Student: The target is Exodeoxyribonuclease-3 from Actinomycetes, possibly a single domain of it.

Target sequence: MICLQETRAESEQLAAEVREPTGWHTVLAPSSAKGRAGVAIFSRAEPAAVRTGFGSAEFDESGRYVEIDLPGLVIASLYLPSGDVGTPRQDEKERFMKEFLAHLGDLRERAAAEGREVLVCGDWNIAHQQIDLKNWKANQKEAGFLPEERAWLTQVFESGYADVVRRLHPEGPGPYSWWSYRGKAFDNDSGWRIDLVVTTDGIAQRAVSAVVEKAPTYDQRWSDHCPVTVSFDWP

Starting minibinder: RRRRFLVVLTIFIGSSLLFPLFLIALAYASQIDDDDVDDDDRRRVEEEFDKYLEKQPPKTRRTLRMFFNILKRV

Folding the sequences together gives this model.
Amino acid sequence: MICLQETRAESEQLAAEVREPTGWHTVLAPSSAKGRAGVAIFSRAEPAAVRTGFGSAEFDESGRYVEIDLPGLVIASLYLPSGDVGTPRQDEKERFMKEFLAHLGDLRERAAAEGREVLVCGDWNIAHQQIDLKNWKANQKEAGFLPEERAWLTQVFESGYADVVRRLHPEGPGPYSWWSYRGKAFDNDSGWRIDLVVTTDGIAQRAVSAVVEKAPTYDQRWSDHCPVTVSFDWP
Amino acid sequence: RRRRFLVVLTIFIGSSLLFPLFLIALAYASQIDDDDVDDDDRRRVEEEFDKYLEKQPPKTRRTLRMFFNILKRV
């Protein structure tokens, strides 16, 4: 399974042989605002259902969420708004978080009724605890580490979801998945853990390993994020 | 008997220029990730990918190689 965030592409802009790779079922959820956001899922198994968004008049066409049904599993790709304190972007993030928390509750209940575990991966744009970012003292008033954002993630985890990478790496620090392009953040490893794999407990207990693919050097970076891979012993 | 693994990769692309490169690398990687692919076919696909890379600018070549190496494990 491959979950993408910020693709910034529409499906009709791609050649057919490129947009539908052999051996993969491609699910795209672009933003209605062109050149922005966009999420995707590449699945080896054919999805039984595809849902873009989560029943939000504001957010369903924003290219921030897509989910698919597989045998025993719901998989979603999430691009949670980044926010920016003191701007309309922070208000947008807060509205998204409120609606999305309600969705996660409904999703877990529906999936359980269908015999499905839930896996939501992607950019959650929140560092949960102090060990989830290098410079936690300096960032206590910044979007992504606000007390209310951290409390919201705690609510998610207390509602029946698990932070799989943290369970596999309980003592930290990090592993970080994002470094600012500013200054020497990458070279100093002044990073944040904001790309999360969040699951219901039945699949979380089957997690075997997590790898965070930090580029060896700054000039080999292709994004301010790096890939996160989790393997599960899954039937 | 056979081990069963679900591998979940999450990647933030961040650019309209990178998404086509990701798809190209995935198309090559998908040709060699089947258990039924023999060693000769695997070598042929990797040689074809290397020839494609030689035609690309240096940064593009590095990005494609890095995507390919990650994706052939998925």
């Amino acid at each position: 399974m491959i979950c993408l965030q910020e693709t910034r592409a529409e499906s009709e802009q791609l050649a057919a042989e490129v947009r539908e790779p052999t051996g993969w079922h491609t699910v795209l959820a672009p933003s209605s605002a062109k050149g922005r956001a966009g999420v995707a899922i590449f699945s080896r198994a054919e999805p039984a259902a595809v849902r873009t968004g989560f029943g939000s008049a504001e957010f369903d066409e924003s290219g921030r969420y897509v989910e698919i049904d597989l045998p025993g599993l719901v998989i979603a790709s999430l691009y949670l708004p980044s926010g920016d304190v003191g701007t309309p972007r922070q208000d947008e993030k807060e509205r998204f978080m409120k609606e999305f928390l309600a969705h996660l509750g409904d999703l877990r209940e529906r999936a359980a009724a269908e015999g499905r575990e839930v896996l939501v991966c992607g950019d959650w744009n929140i560092a949960h605890q102090q060990i989830d970012l290098k410079n936690w003292k300096a960032n206590q008033k910044e979007a992504g580490f606000l007390p209310e954002e951290r409390a919201w993630l705690t609510q998610v985890f207390e509602s029946g979801y698990a932070d799989v990478v943290r369970r596999l790496h309980p003592e930290g620090p990090g592993p970080y998945s994002w470094w600012s392009y500013r200054g020497k953040a990458f070279d100093n490893d002044s990073g944040w853990r904001i790309d999360l794999v969040v699951t219901t407990d039945g699949i979380a207990q089957r997690a075997v390993s997590a790898v965070v693919e930090k580029a060896p050097t700054y000039d080999q970076r292709w994004s301010d994020h790096c890939p996160v891979t989790v393997s599960f012993d899954w039937p | 008997r056979r081990r069963r693994f679900l591998v979940v990769l999450t990647i933030f692309i961040g650019s309209s220029l990178l998404f086509p490169l990701f798809l190209i690398a995935l198309a090559y990687a998908s040709q060699i990730d089947d258990d039924d692919v023999d060693d000769d076919d695997r070598r042929r696909v990797e040689e074809e990918f290397d020839k494609y890379l030689e035609k690309q600018p240096p940064k593009t070549r590095r990005t494609l190689r890095m995507f390919f190496n990650i994706l052939k494990r998925v």

All structures and binding outcomes here come from computation, not experiment.

What happens in the first round, with I13→N on the binder?

Tutor: Predicted affinity falls. In its loop, I13 rests against target L4 and T7 and makes a backbone hydrogen bond with Q5. Asparagine bonds to target D224 instead, and binder G14 loses its backbone bond to target E6. The nonpolar side chain probably helps anchor this loop. The starting design stays.

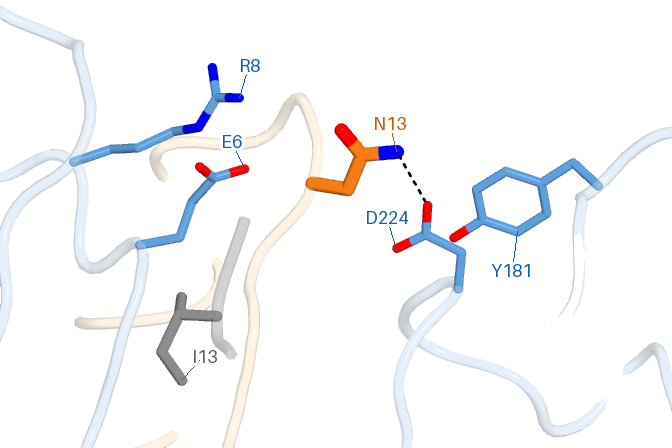
I13→N near target E6, R8, Y181 and D224, with the old binder laid onto the new pose, the old side chain gray, the new one orange and target residues blue. Each close-up shows one of several predicted models, with close polar atoms joined by dashes; the text goes by what most predictions agree on, which may be fewer bonds.

Student: What about V8→T/F19→K/L23→V?

Tutor: It underperforms in silico and is dropped. On the binder's strand, T8 keeps target L119 but loses F232. In the first helix, F19 lies against target L4, T7, A9 and L14, whereas lysine only grazes T7 and L28. Binder V23 trades target F42 for P21. Reduced hydrophobic packing is a plausible cause, though no single edit can be blamed.

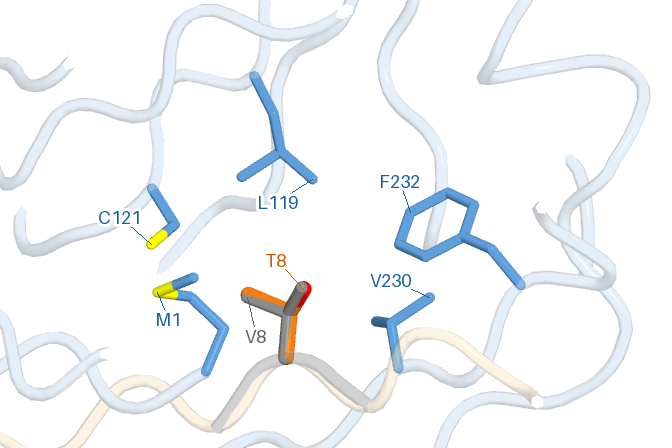
V8→T among target M1, L119, C121, V230 and F232.

Student: And V7→N/F12→K/S16→P?

Tutor: This outperforms the start in silico and becomes the best design so far. On the strand, N7 keeps its backbone bond to target M1 and adds a hydrogen bond to S231. Binder K12 retains phenylalanine's neighbours while forming salt bridges with target E6 and D123, so a positive charge seems to suit this acidic pocket. In the first helix, P16 touches target R8, as serine does. This round cannot divide the credit.

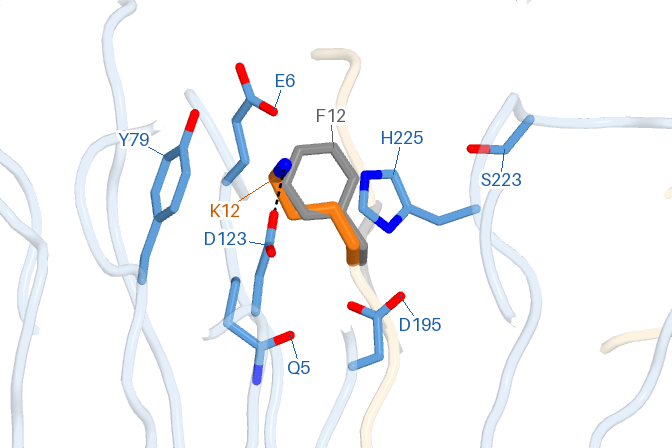
F12→K with target Q5, E6, Y79, D123 and H225.

Student: How does V8→L/T10→R/F19→S fare on that new background?

Tutor: Predicted affinity falls sharply, so none is kept. Binder L8 adds contacts with target C121 and V197, and R10 gains a salt bridge to target D195. However, S19 replaces aromatic packing with a hydrogen bond to the backbone of target T7, and binder F5 loses target V208 and F232. Larger side chains may crowd the strand, the missing ring may loosen the helix, or both.

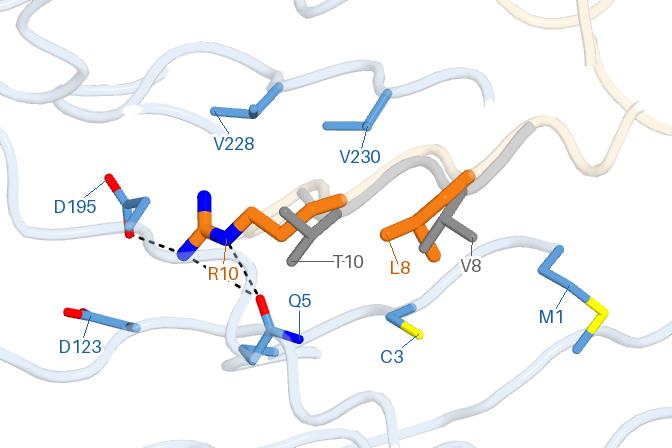
T10→R and V8→L with target M1, C3, Q5, D195, V228 and V230.

Student: What does P20→R do?

Tutor: Predicted affinity rises, and R20 joins the best design so far. Both residues touch target L14, and arginine forms no salt bridge with the target. Elsewhere, binder T63 gains target W222, while F5 loses target F232 and S30 loses its bond to target T22. These contacts don't clearly explain the gain. Removing a proline may steady the first helix.

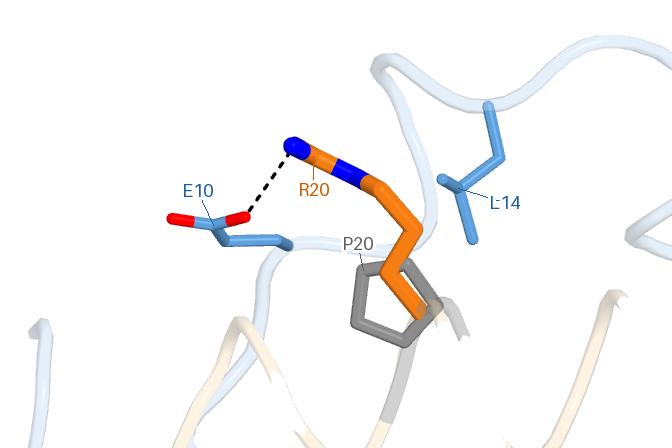
P20→R beside target E10 and L14.

Student: How about S15→Y/F22→L/L26→N?

Tutor: It underperforms in silico by a wide margin and is discarded. Loop residue 15 only skims the target either way. In the first helix, L22 keeps target L4 but gives up I2 and F42, while N26 scarcely reaches target I2, P21, W24 and F42, all of which leucine covers. Uncovering that hydrophobic patch is the likely cost.

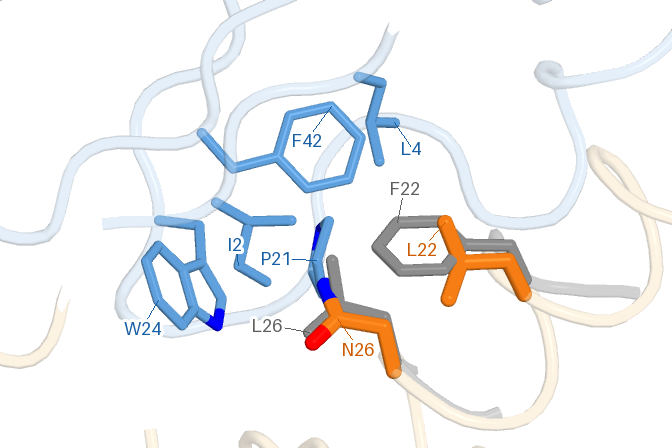
L26→N and F22→L with target I2, L4, P21, W24 and F42.

Student: What comes of T10→W/S15→A/M66→W?

Tutor: Predicted affinity falls, and these edits are left behind. Binder W10 touches more of the target, including C3, D123 and D195, and W66 in the third helix adds target E213 and A215. Binder A15 stays peripheral. But K12 loses its packing against target Y79 and D123, suggesting that bulk at position 10 disturbs the neighbouring pocket.

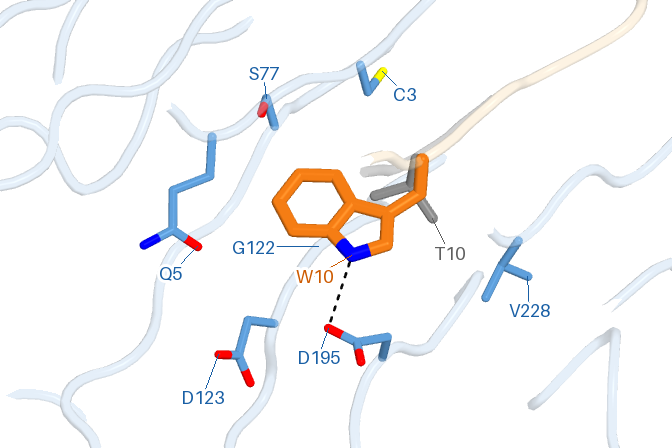
T10→W among target C3, Q5, G122, D123, D195 and V228.

Student: And L6→Y?

Tutor: Predicted affinity holds level, so L6 stays. Tyrosine preserves the strand's backbone bond to target F232 and its contacts with M1 and W234. It also reaches target L73 and I75, with no evident benefit.

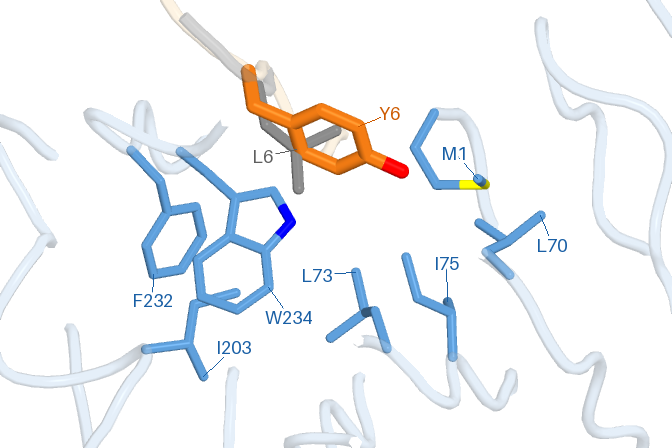
L6→Y with target M1, L73, I75, F232 and W234.

Student: What happens with D33→T?

Tutor: It ties in silico with the best design so far, which keeps D33. This first-helix residue's salt bridge with target R44 becomes a hydrogen bond, so a neutral polar partner may be enough.

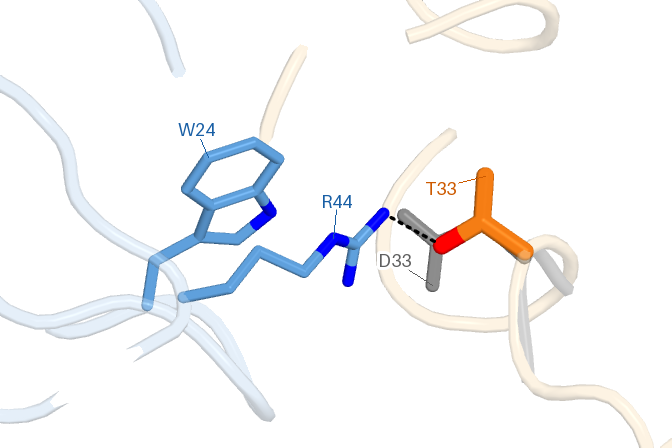
D33→T near target W24 and R44.

Student: And S30→A, in the same helix?

Tutor: Predicted affinity hardly moves, and serine remains. Either residue only brushes target P21, T22 and W24, so the hydroxyl probably contributes little.

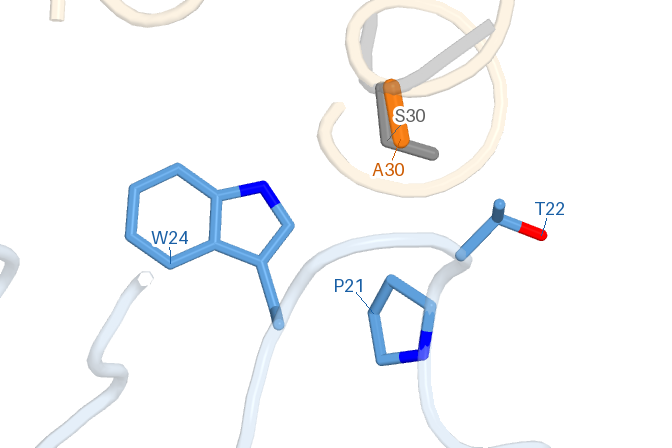
S30→A beside target P21, T22 and W24.

Student: How does F5→Y/I13→L/M66→Q do?

Tutor: It performs about equally in silico and is not adopted. Binder Y5 keeps target V208 and D233. L13 loses target T7 but, unlike the earlier asparagine, holds on to target L4 and the backbone bond with Q5. Binder Q66 exchanges packing against target W222 for a hydrogen bond to the backbone of Q220. Small gains and losses could be cancelling.

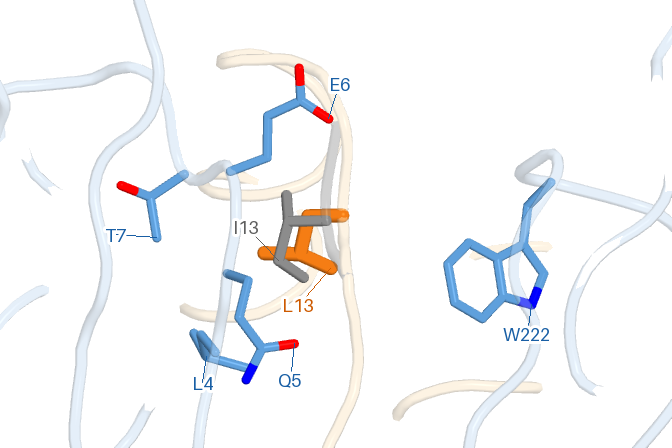
I13→L with target L4, Q5, E6, T7 and W222.

Student: What about P16→S, which restores the starting residue?

Tutor: Predicted affinity is essentially unchanged, so P16 stays. Serine keeps target R8 and loses E10. This suggests that the third round's gain comes mainly from binder N7, K12 or both.

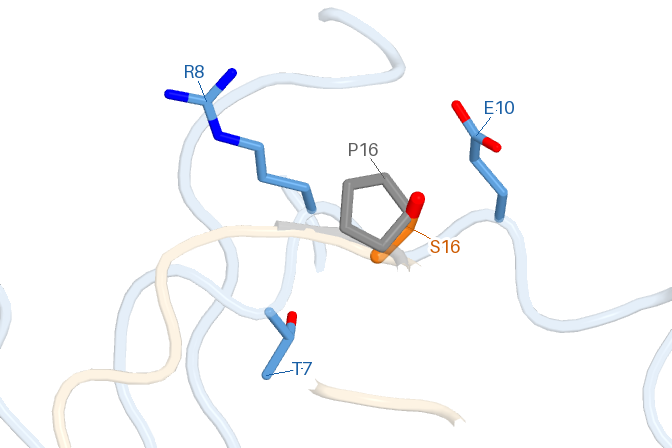
P16→S near target T7, R8 and E10.

Student: What does L71→I change?

Tutor: Very little in predicted affinity, and L71 is retained. Both isomers reach from the third helix to target I2, apparently supplying similar nonpolar surface.

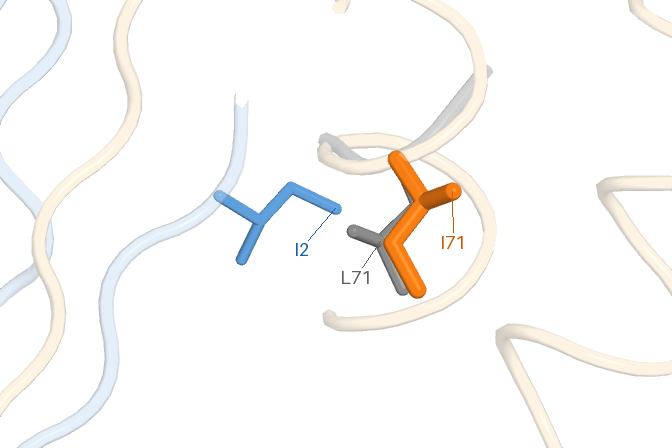
L71→I beside target I2.

Student: And N7→H/V8→L/F22→H?

Tutor: The combination underperforms in silico and is set aside. Binder H7 preserves the bonds to target M1 and S231. L8 gains target M1, C121 and V197 but loses F232, and H22 loses target I2 and F42. Hydrogen bonds from binder T10 to target G122 and from binder K12 to target H225 also vanish. Strand crowding or poorer hydrophobic cover could be responsible.

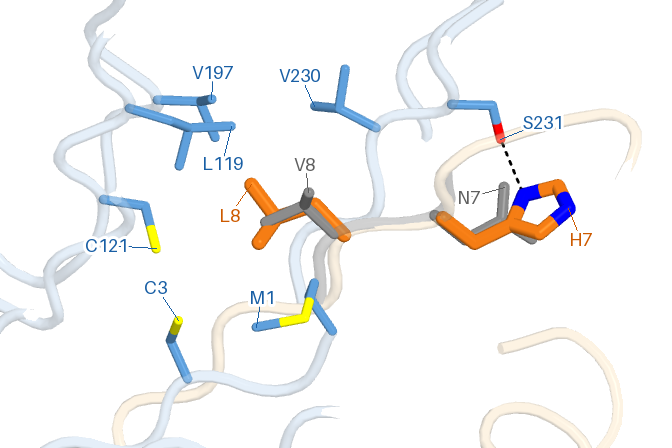
V8→L and N7→H with target M1, L119, C121, V197, V230 and S231.

Student: What about F5→Y alone?

Tutor: It matches the best design so far in silico, so F5 stays. Either ring lies against target V208 and D233, and the hydroxyl adds no hydrogen bond to the target.

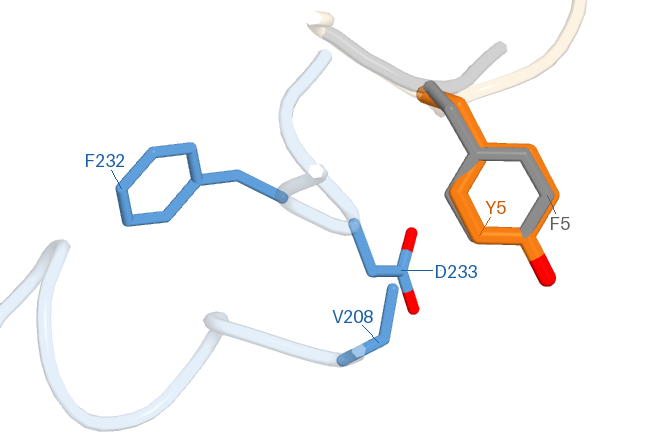
F5→Y with target V208, F232 and D233.

Student: Which design is best overall?

Tutor: The one carrying V7→N/F12→K/S16→P/P20→R, which far outperforms the start in silico and has a confidently predicted interface.

Final sequence: RRRRFLNVLTIKIGSPLLFRLFLIALAYASQIDDDDVDDDDRRRVEEEFDKYLEKQPPKTRRTLRMFFNILKRV

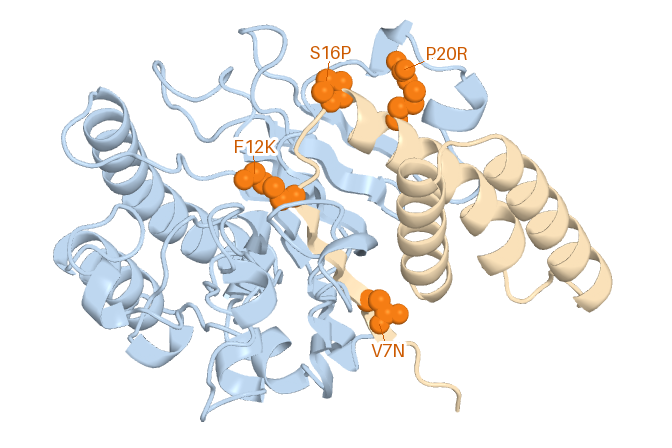
The whole final complex, with the target pale blue, the binder pale orange and side chains that differ from the start as orange spheres.

Student: So what does this target want from a binder?

Tutor: The predictions favor a binder strand, residues 5 to 12, whose backbone pairs with target M1 to Q5 on one side and V228 to F232 on the other. Along it they favor compact V8 and T10, a hydrogen-bonding residue at 7 facing target S231, and lysine at 12 by target E6 and D123, although those last two are never tested apart. Binder position 13 appears to need a nonpolar side chain against target L4.

In the binder's first helix, they favor aromatic F19 and F22 with L23 and L26, covering the hydrophobic surface around target I2, L4 and F42, and arginine over proline at 20. The third helix adds packing around target W222. Binder positions 5, 6, 16, 30, 33 and 71 tolerate the edits tried.

The predictions disfavor enlarging positions 8 and 10, or making the first helix's hydrophobic face smaller or more polar, though that evidence comes from combined edits. Extra contacts alone do not ensure higher predicted affinity.